User: The target is a bacterial Rrf2 family transcriptional regulator: MTTSTRFAVAVHILTGLAVHENVPLTSEIISRSASTNPSVIRRIMSTLNEAGFSHSQLGKGGGALLAKPADQITLLDVFRAVETASIFALHRTAPDVGCAIGKYIQPILQEKMDIATAALELELSKVTIADIAAQIEESGRVCPDLIASLNKTRV

The starting design is a 94-residue minibinder: PSLYVIILVAKSIRRMRSVARREKEQIEEVREALRASGGGREARELAEARIADIRRIAREKILGSARRVARIALEEGEPELAREVLRVGREIVS

A model of the two together, with the target as the first chain:
Amino acid sequence: MTTSTRFAVAVHILTGLAVHENVPLTSEIISRSASTNPSVIRRIMSTLNEAGFSHSQLGKGGGALLAKPADQITLLDVFRAVETASIFALHRTAPDVGCAIGKYIQPILQEKMDIATAALELELSKVTIADIAAQIEESGRVCPDLIASLNKTRV
Amino acid sequence: PSLYVIILVAKSIRRMRSVARREKEQIEEVREALRASGGGREARELAEARIADIRRIAREKILGSARRVARIALEEGEPELAREVLRVGREIVS
């Protein structure tokens, strides 16, 4: 088990693409915004491309763009794409069935774990990338320093 | 008026209407599922709870957007736009 930031960074990437509609964003620009190593950004972007949430535009002025509308990408969709392991795991070896605990624990515990997982998945399904992008834009001007940096010396 | 605030208000209103449209689609999906299930008492109660939740979430998204954009409009010296976005938000959820 690990505490991964892949989900948060994936949401950050997709939110940036949603806010900057039709402006390809490079891994370097996203790396600065997310304070995350560009190689990690590129790896997560590859996962998002494979999942059909983004695509890469090659060549001069290239970068990442959304591949589907932001209001059609839930946080659950992103979670499933970047987090492949189950939240919970049972015993690696079947318990001793000659003991009542060993005989019954896994199906009972699995039922409780399934309920908890379903609750988490339900909550993530209620929020879209469009929701997050809108709330960010509605909290203040988006990334004015980043935009100023992009315009500097690029001519 | 400030071009930044005009664009932000327009985007907010477009989004509020999209949320309301998706809300209606989600409610109809629940009702179709209930009809397909034969509609027992327990199934009807679960469907009603789900519909109430769908409406609550949509209302929160719409009114939240309106309030946040109104705050920005006021900060940018555009009180008429602030009132307009709040009015549209309340109209959409009514």

Where do they meet?

Model: Two binder helices lie against a mostly helical stretch of the target, where acidic D131, E137 and E138 sit between basic K126 and R141. The binder's first helix contributes Y4, L8, K11 and R15. Its second spans the site from D53 to E76, gathering S65, R68, V69 and I72 around target E138. All structures and shifts in binding described here are predictions, not measurements.

User: The first round changes the binder's I to R at position 13 and M to Q at position 16. What happens?

Model: Computed binding goes up, and this becomes the reference, the design that further changes build on. Neither first-helix position holds a steady target contact before or after. Binder S12 gains a hydrogen bond to target E138, so the benefit may be indirect, but neither change can be credited alone.

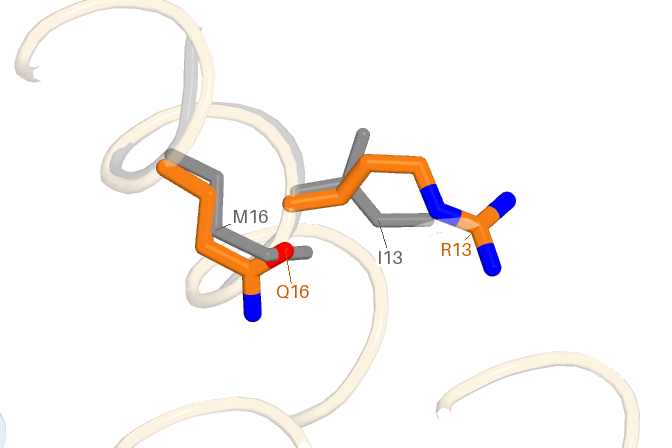
I to R at position 13 and M to Q at position 16, with old side chains gray and new ones orange; target residues, blue in close-ups, are too distant to appear. Each close-up shows one of several predicted models, with close polar atoms joined by dashes; the discussion ignores those that don't recur across predictions.

User: What about S to K at position 12 with R to Y at position 68?

Model: This is expected to be a much weaker binder, with no reliable placement on the target. In the reference, S12 and R68 hold target E138 from different helices, through a hydrogen bond and a salt bridge. Replacing both probably undoes that grip.

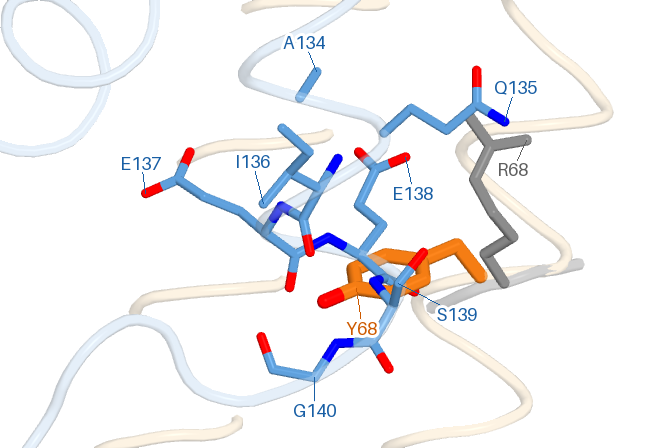
R to Y at position 68, overlaid on the reference pose near target Q135, E137 and E138.

User: And Y to E at position 4 with I to V at position 72?

Model: Computed binding goes down. Y4 rests against target R141, whereas glutamate finds no lasting contact despite its complementary charge. The shorter valine only grazes target E138, where isoleucine packs. Binder L8 picks up contact with that glutamate, apparently too little to compensate.

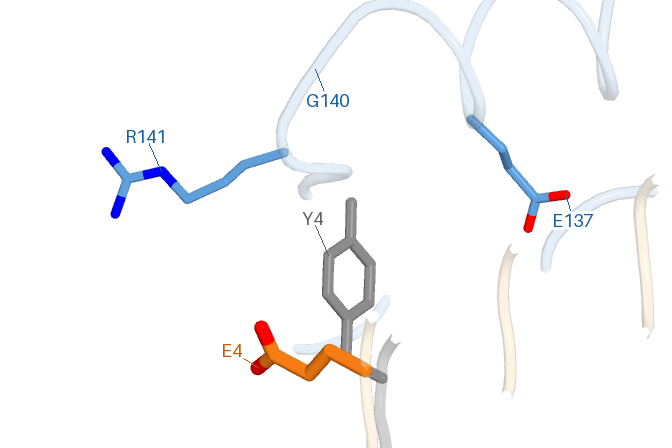
Y to E at position 4, with target E137, G140 and R141.

User: What does K to G at position 61 do alone?

Model: Computed binding drops sharply, and the pose becomes uncertain. From the second helix, K61 hydrogen-bonds to the backbone of target K126 and both packs and forms a salt bridge with target D131. Glycine has no side chain for these jobs and may also loosen the helix.

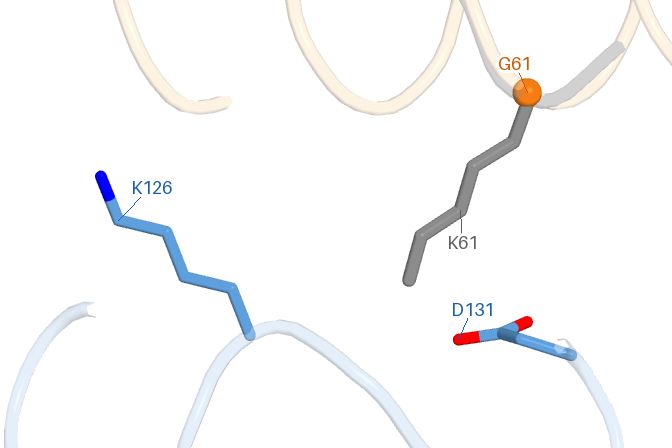
K to G at position 61, overlaid on the reference pose beside target K126 and D131.

User: How does R to Y at position 68 fare by itself?

Model: It is expected to be a weaker binder. R68 lies against target Q135 and E138, pairing with the latter's charge. Tyrosine still touches target E138 and hydrogen-bonds to the backbone of target E137, but cannot make the salt bridge. The binder shifts: R22 gains a hydrogen bond to the backbone of target S125, while K11 and S12 lose their bonds to target E137 and E138. Arginine thus seems to help position both helices.

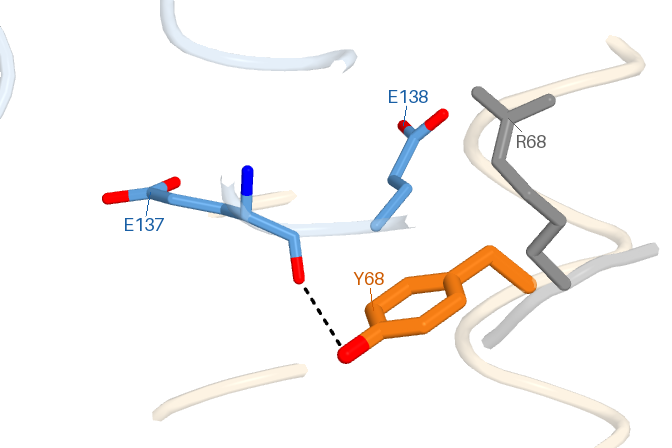
R to Y at position 68 near target E137 and E138, with the old binder overlaid on the new pose.

User: What comes of R to K at position 15 and S to A at position 65?

Model: Computed binding falls steeply, leaving no dependable pose. In the reference, R15 touches target A134 and forms a salt bridge with target E137, while S65 hydrogen-bonds to target E138. Lysine keeps the charge with less reach, and alanine lacks the hydroxyl. Both look conservative, yet either could be responsible.

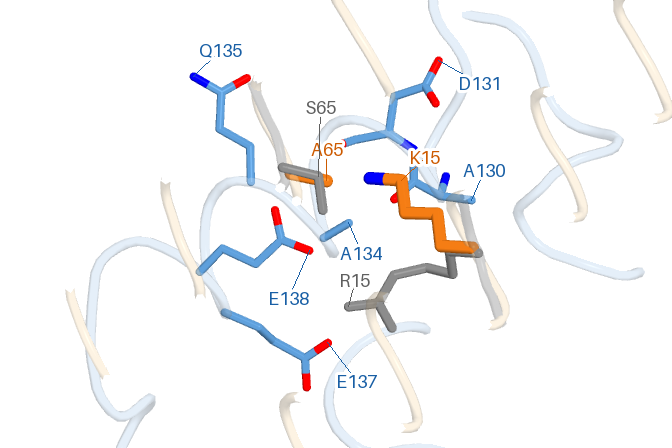
R to K at position 15 and S to A at position 65, on the reference pose near target A134, E137 and E138.

User: How about L to Q at position 8 with R to A at position 56?

Model: A much weaker binder is expected, and its placement is unclear. Alanine removes a positive charge near target K126, which should ease repulsion. However, glutamine puts a polar group where L8 packs against target E137. That may be the larger cost, though this round cannot separate the two.

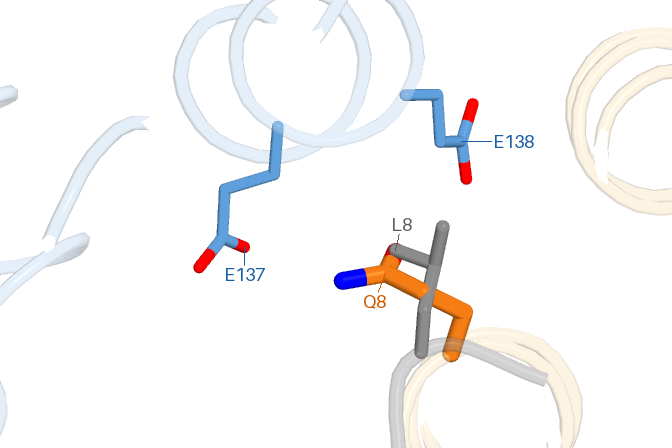
L to Q at position 8, with target E137 and E138.

User: And S to H at position 65?

Model: Computed binding goes far down, with no convincing pose. The small serine hydrogen-bonds to target E138 amid several other binder side chains. Histidine can form hydrogen bonds too, but its ring probably does not fit that space.

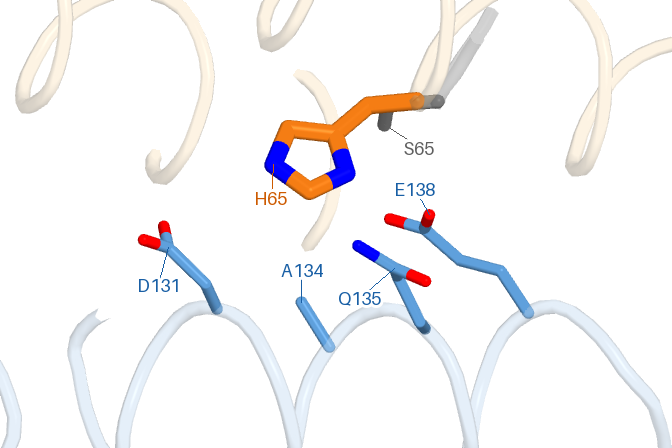
S to H at position 65, with target D131, A134, Q135 and E138.

User: What follows from L to R at position 8 and K to E at position 11?

Model: The pair is expected to give a far weaker binder, with no trustworthy pose. Both original residues meet target E137, L8 by packing and K11 by a salt bridge. Reversing the charge at position 11 likely repels that glutamate, and adding arginine a turn away does not rescue the design.

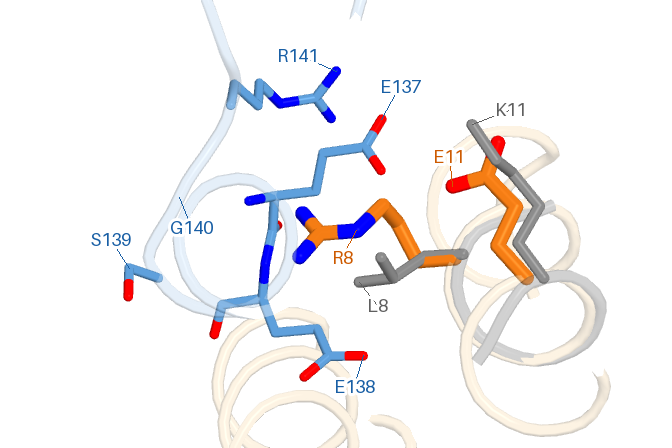
L to R at position 8 and K to E at position 11, on the reference pose near target E137, E138 and R141.

User: What about D to S at position 53 with R to I at position 56?

Model: Computed binding is essentially unchanged, so the reference stays. D53 forms a salt bridge with target K126, while R56 brings a like charge close to it. Neither replacement keeps a steady contact, so losing an attraction and a repulsion may cancel out, or this edge may matter little.

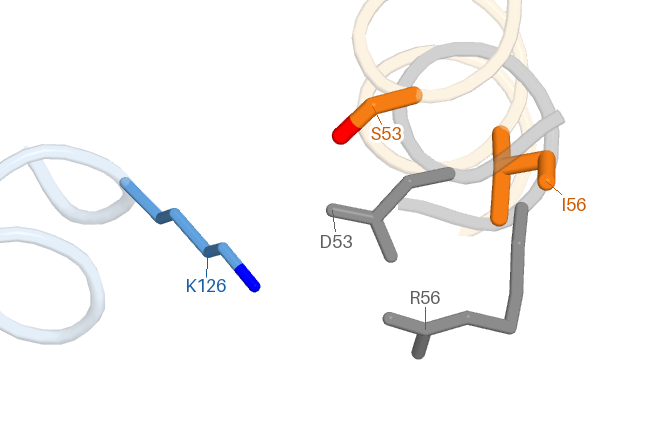
D to S at position 53 and R to I at position 56, with target K126.

User: And R to N at position 15 with I to M at position 72?

Model: This is expected to be a stronger binder, and both changes enter the reference. Asparagine gives up the salt bridge to target E137 and only brushes target A130 and A134. Methionine keeps the packing against target E138 and extends to G140 in the adjoining target loop, while binder L8 also gains contact with target E138. The added packing plausibly helps, but neither change is isolated.

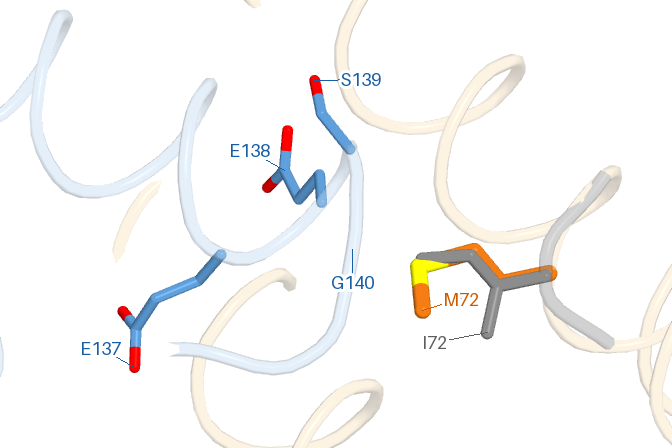
I to M at position 72, with target E137, E138, S139 and G140.

User: What happens with S to T at position 12 and R to K at position 22?

Model: Computed binding goes down sharply, and no clear pose emerges. S12 hydrogen-bonds to target E138, and R22 to the backbone of target D71. Threonine's extra methyl may crowd the first contact, or the shorter lysine may miss the second.

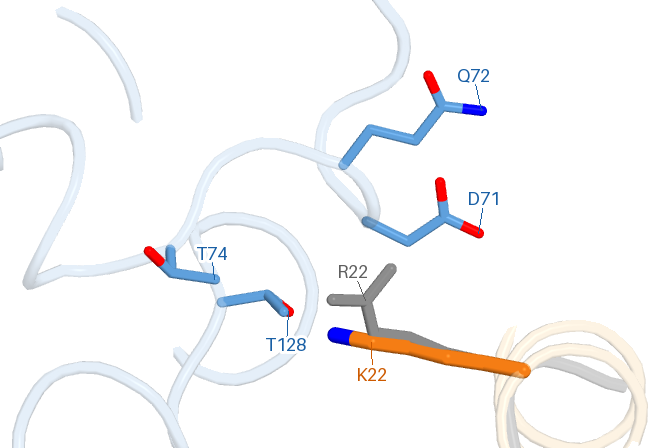
R to K at position 22, on the reference pose near target D71, Q72, T74 and T128.

User: How about Y to E at position 4 with R to H at position 68?

Model: The result is expected to be a much weaker binder that cannot be placed reliably. It removes the ring resting on target R141 and the arginine paired with target E138. Histidine, shorter and mostly neutral, is probably a poor substitute, though both changes may contribute.

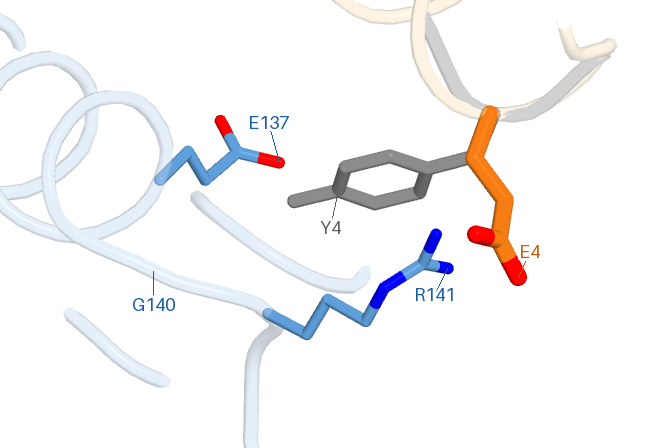
Y to E at position 4, on the reference pose near target E137, G140 and R141.

User: And S to R at position 18 with M to A at position 72?

Model: Computed binding goes down. Serine's hydrogen bond to target D71 gives way to a glancing arginine contact, despite the favorable charge. Alanine loses target G140 and scarcely reaches target E138. Binder K11 also loses a hydrogen bond to the backbone of target V19, so the cost may be spread across both helices.

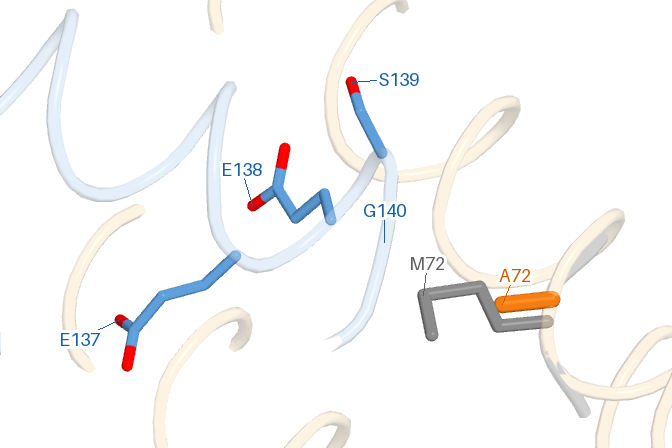
M to A at position 72, with target E137, E138, S139 and G140.

User: What do D to Y at position 53 and S to N at position 65 give?

Model: A far weaker binder is expected, with an unresolved pose. Tyrosine cannot form the salt bridge to target K126, and asparagine adds bulk beside target E138. Position 65 is the likelier cause, since histidine there is damaging alone, while losing D53 is tolerated when R56 also goes.

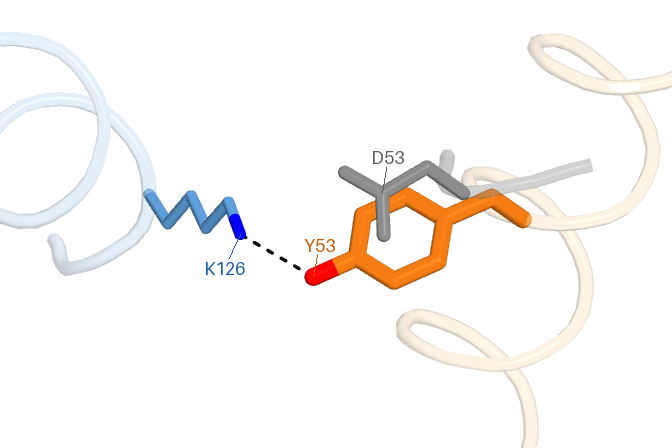
D to Y at position 53, with target K126.

User: What about N to Y at position 15?

Model: Computed binding goes up greatly, making this the reference. Where asparagine only skims the surface, tyrosine packs across target A130, D131 and A134 and hydrogen-bonds to that aspartate. The small alanines likely leave room for a broad ring with a polar tip. The gain comes even though binder S18 loses its hydrogen bond to target D71.

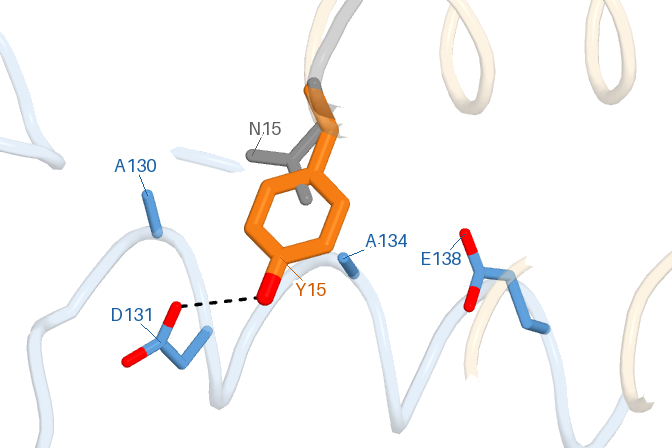
N to Y at position 15, with target A130, D131, A134 and E138.

User: And R to N at position 22 with R to T at position 68?

Model: Computed binding falls a long way, with no credible pose. R22 reaches the backbone of target D71, and R68 lies along target Q135 and pairs with target E138. Short, neutral replacements probably cannot span those gaps.

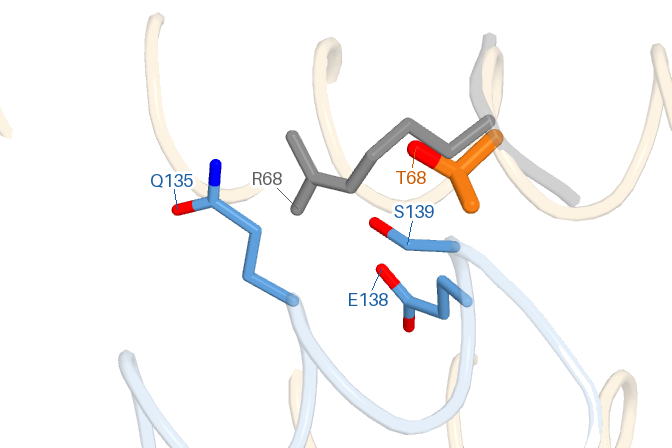
R to T at position 68, on the reference pose near target Q135, E138 and S139.

User: Which design comes out best overall?

Model: The reference carrying Y15, which is expected to be a much stronger binder than the start. Its net changes are I to R at position 13, R to Y at position 15, M to Q at position 16 and I to M at position 72.

Its sequence is: PSLYVIILVAKSRRYQRSVARREKEQIEEVREALRASGGGREARELAEARIADIRRIAREKILGSARRVARMALEEGEPELAREVLRVGREIVS

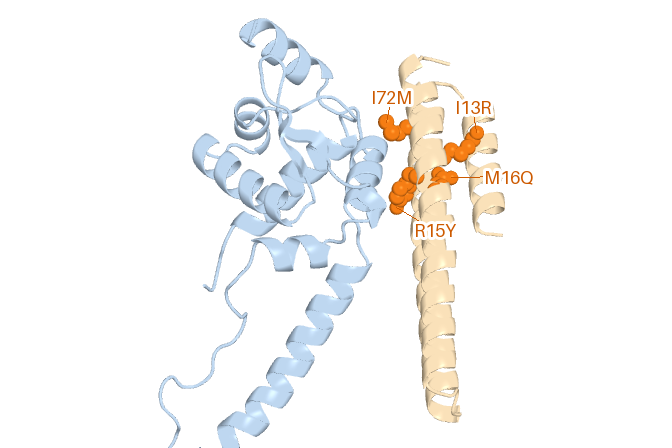
The final complex, with the target pale blue, the binder pale orange and side chains that differ from the start as orange spheres.

User: What does this target want from a binder?

Model: The predictions favor well-placed positive charges and close packing along its acidic helix. Single changes give the clearest support: tyrosine at binder position 15 over target A130, D131 and A134, lysine at 61 for target D131, and a small serine at 65 and arginine at 68 for target E138.

Paired changes suggest, less firmly, keeping the binder's aromatic Y4 against target R141, hydrophobic L8 and positive K11 at target E137, small polar S12 at target E138, long R22 by target D71 and flexible M72 reaching target G140. Binder positions 53 and 56 tolerate being changed together.

The predictions disfavor bulk at position 65, removing the basic side chains at 61 or 68, and probably shortening 72. Charge alone appears insufficient: a side chain also needs the length and shape to meet its partner.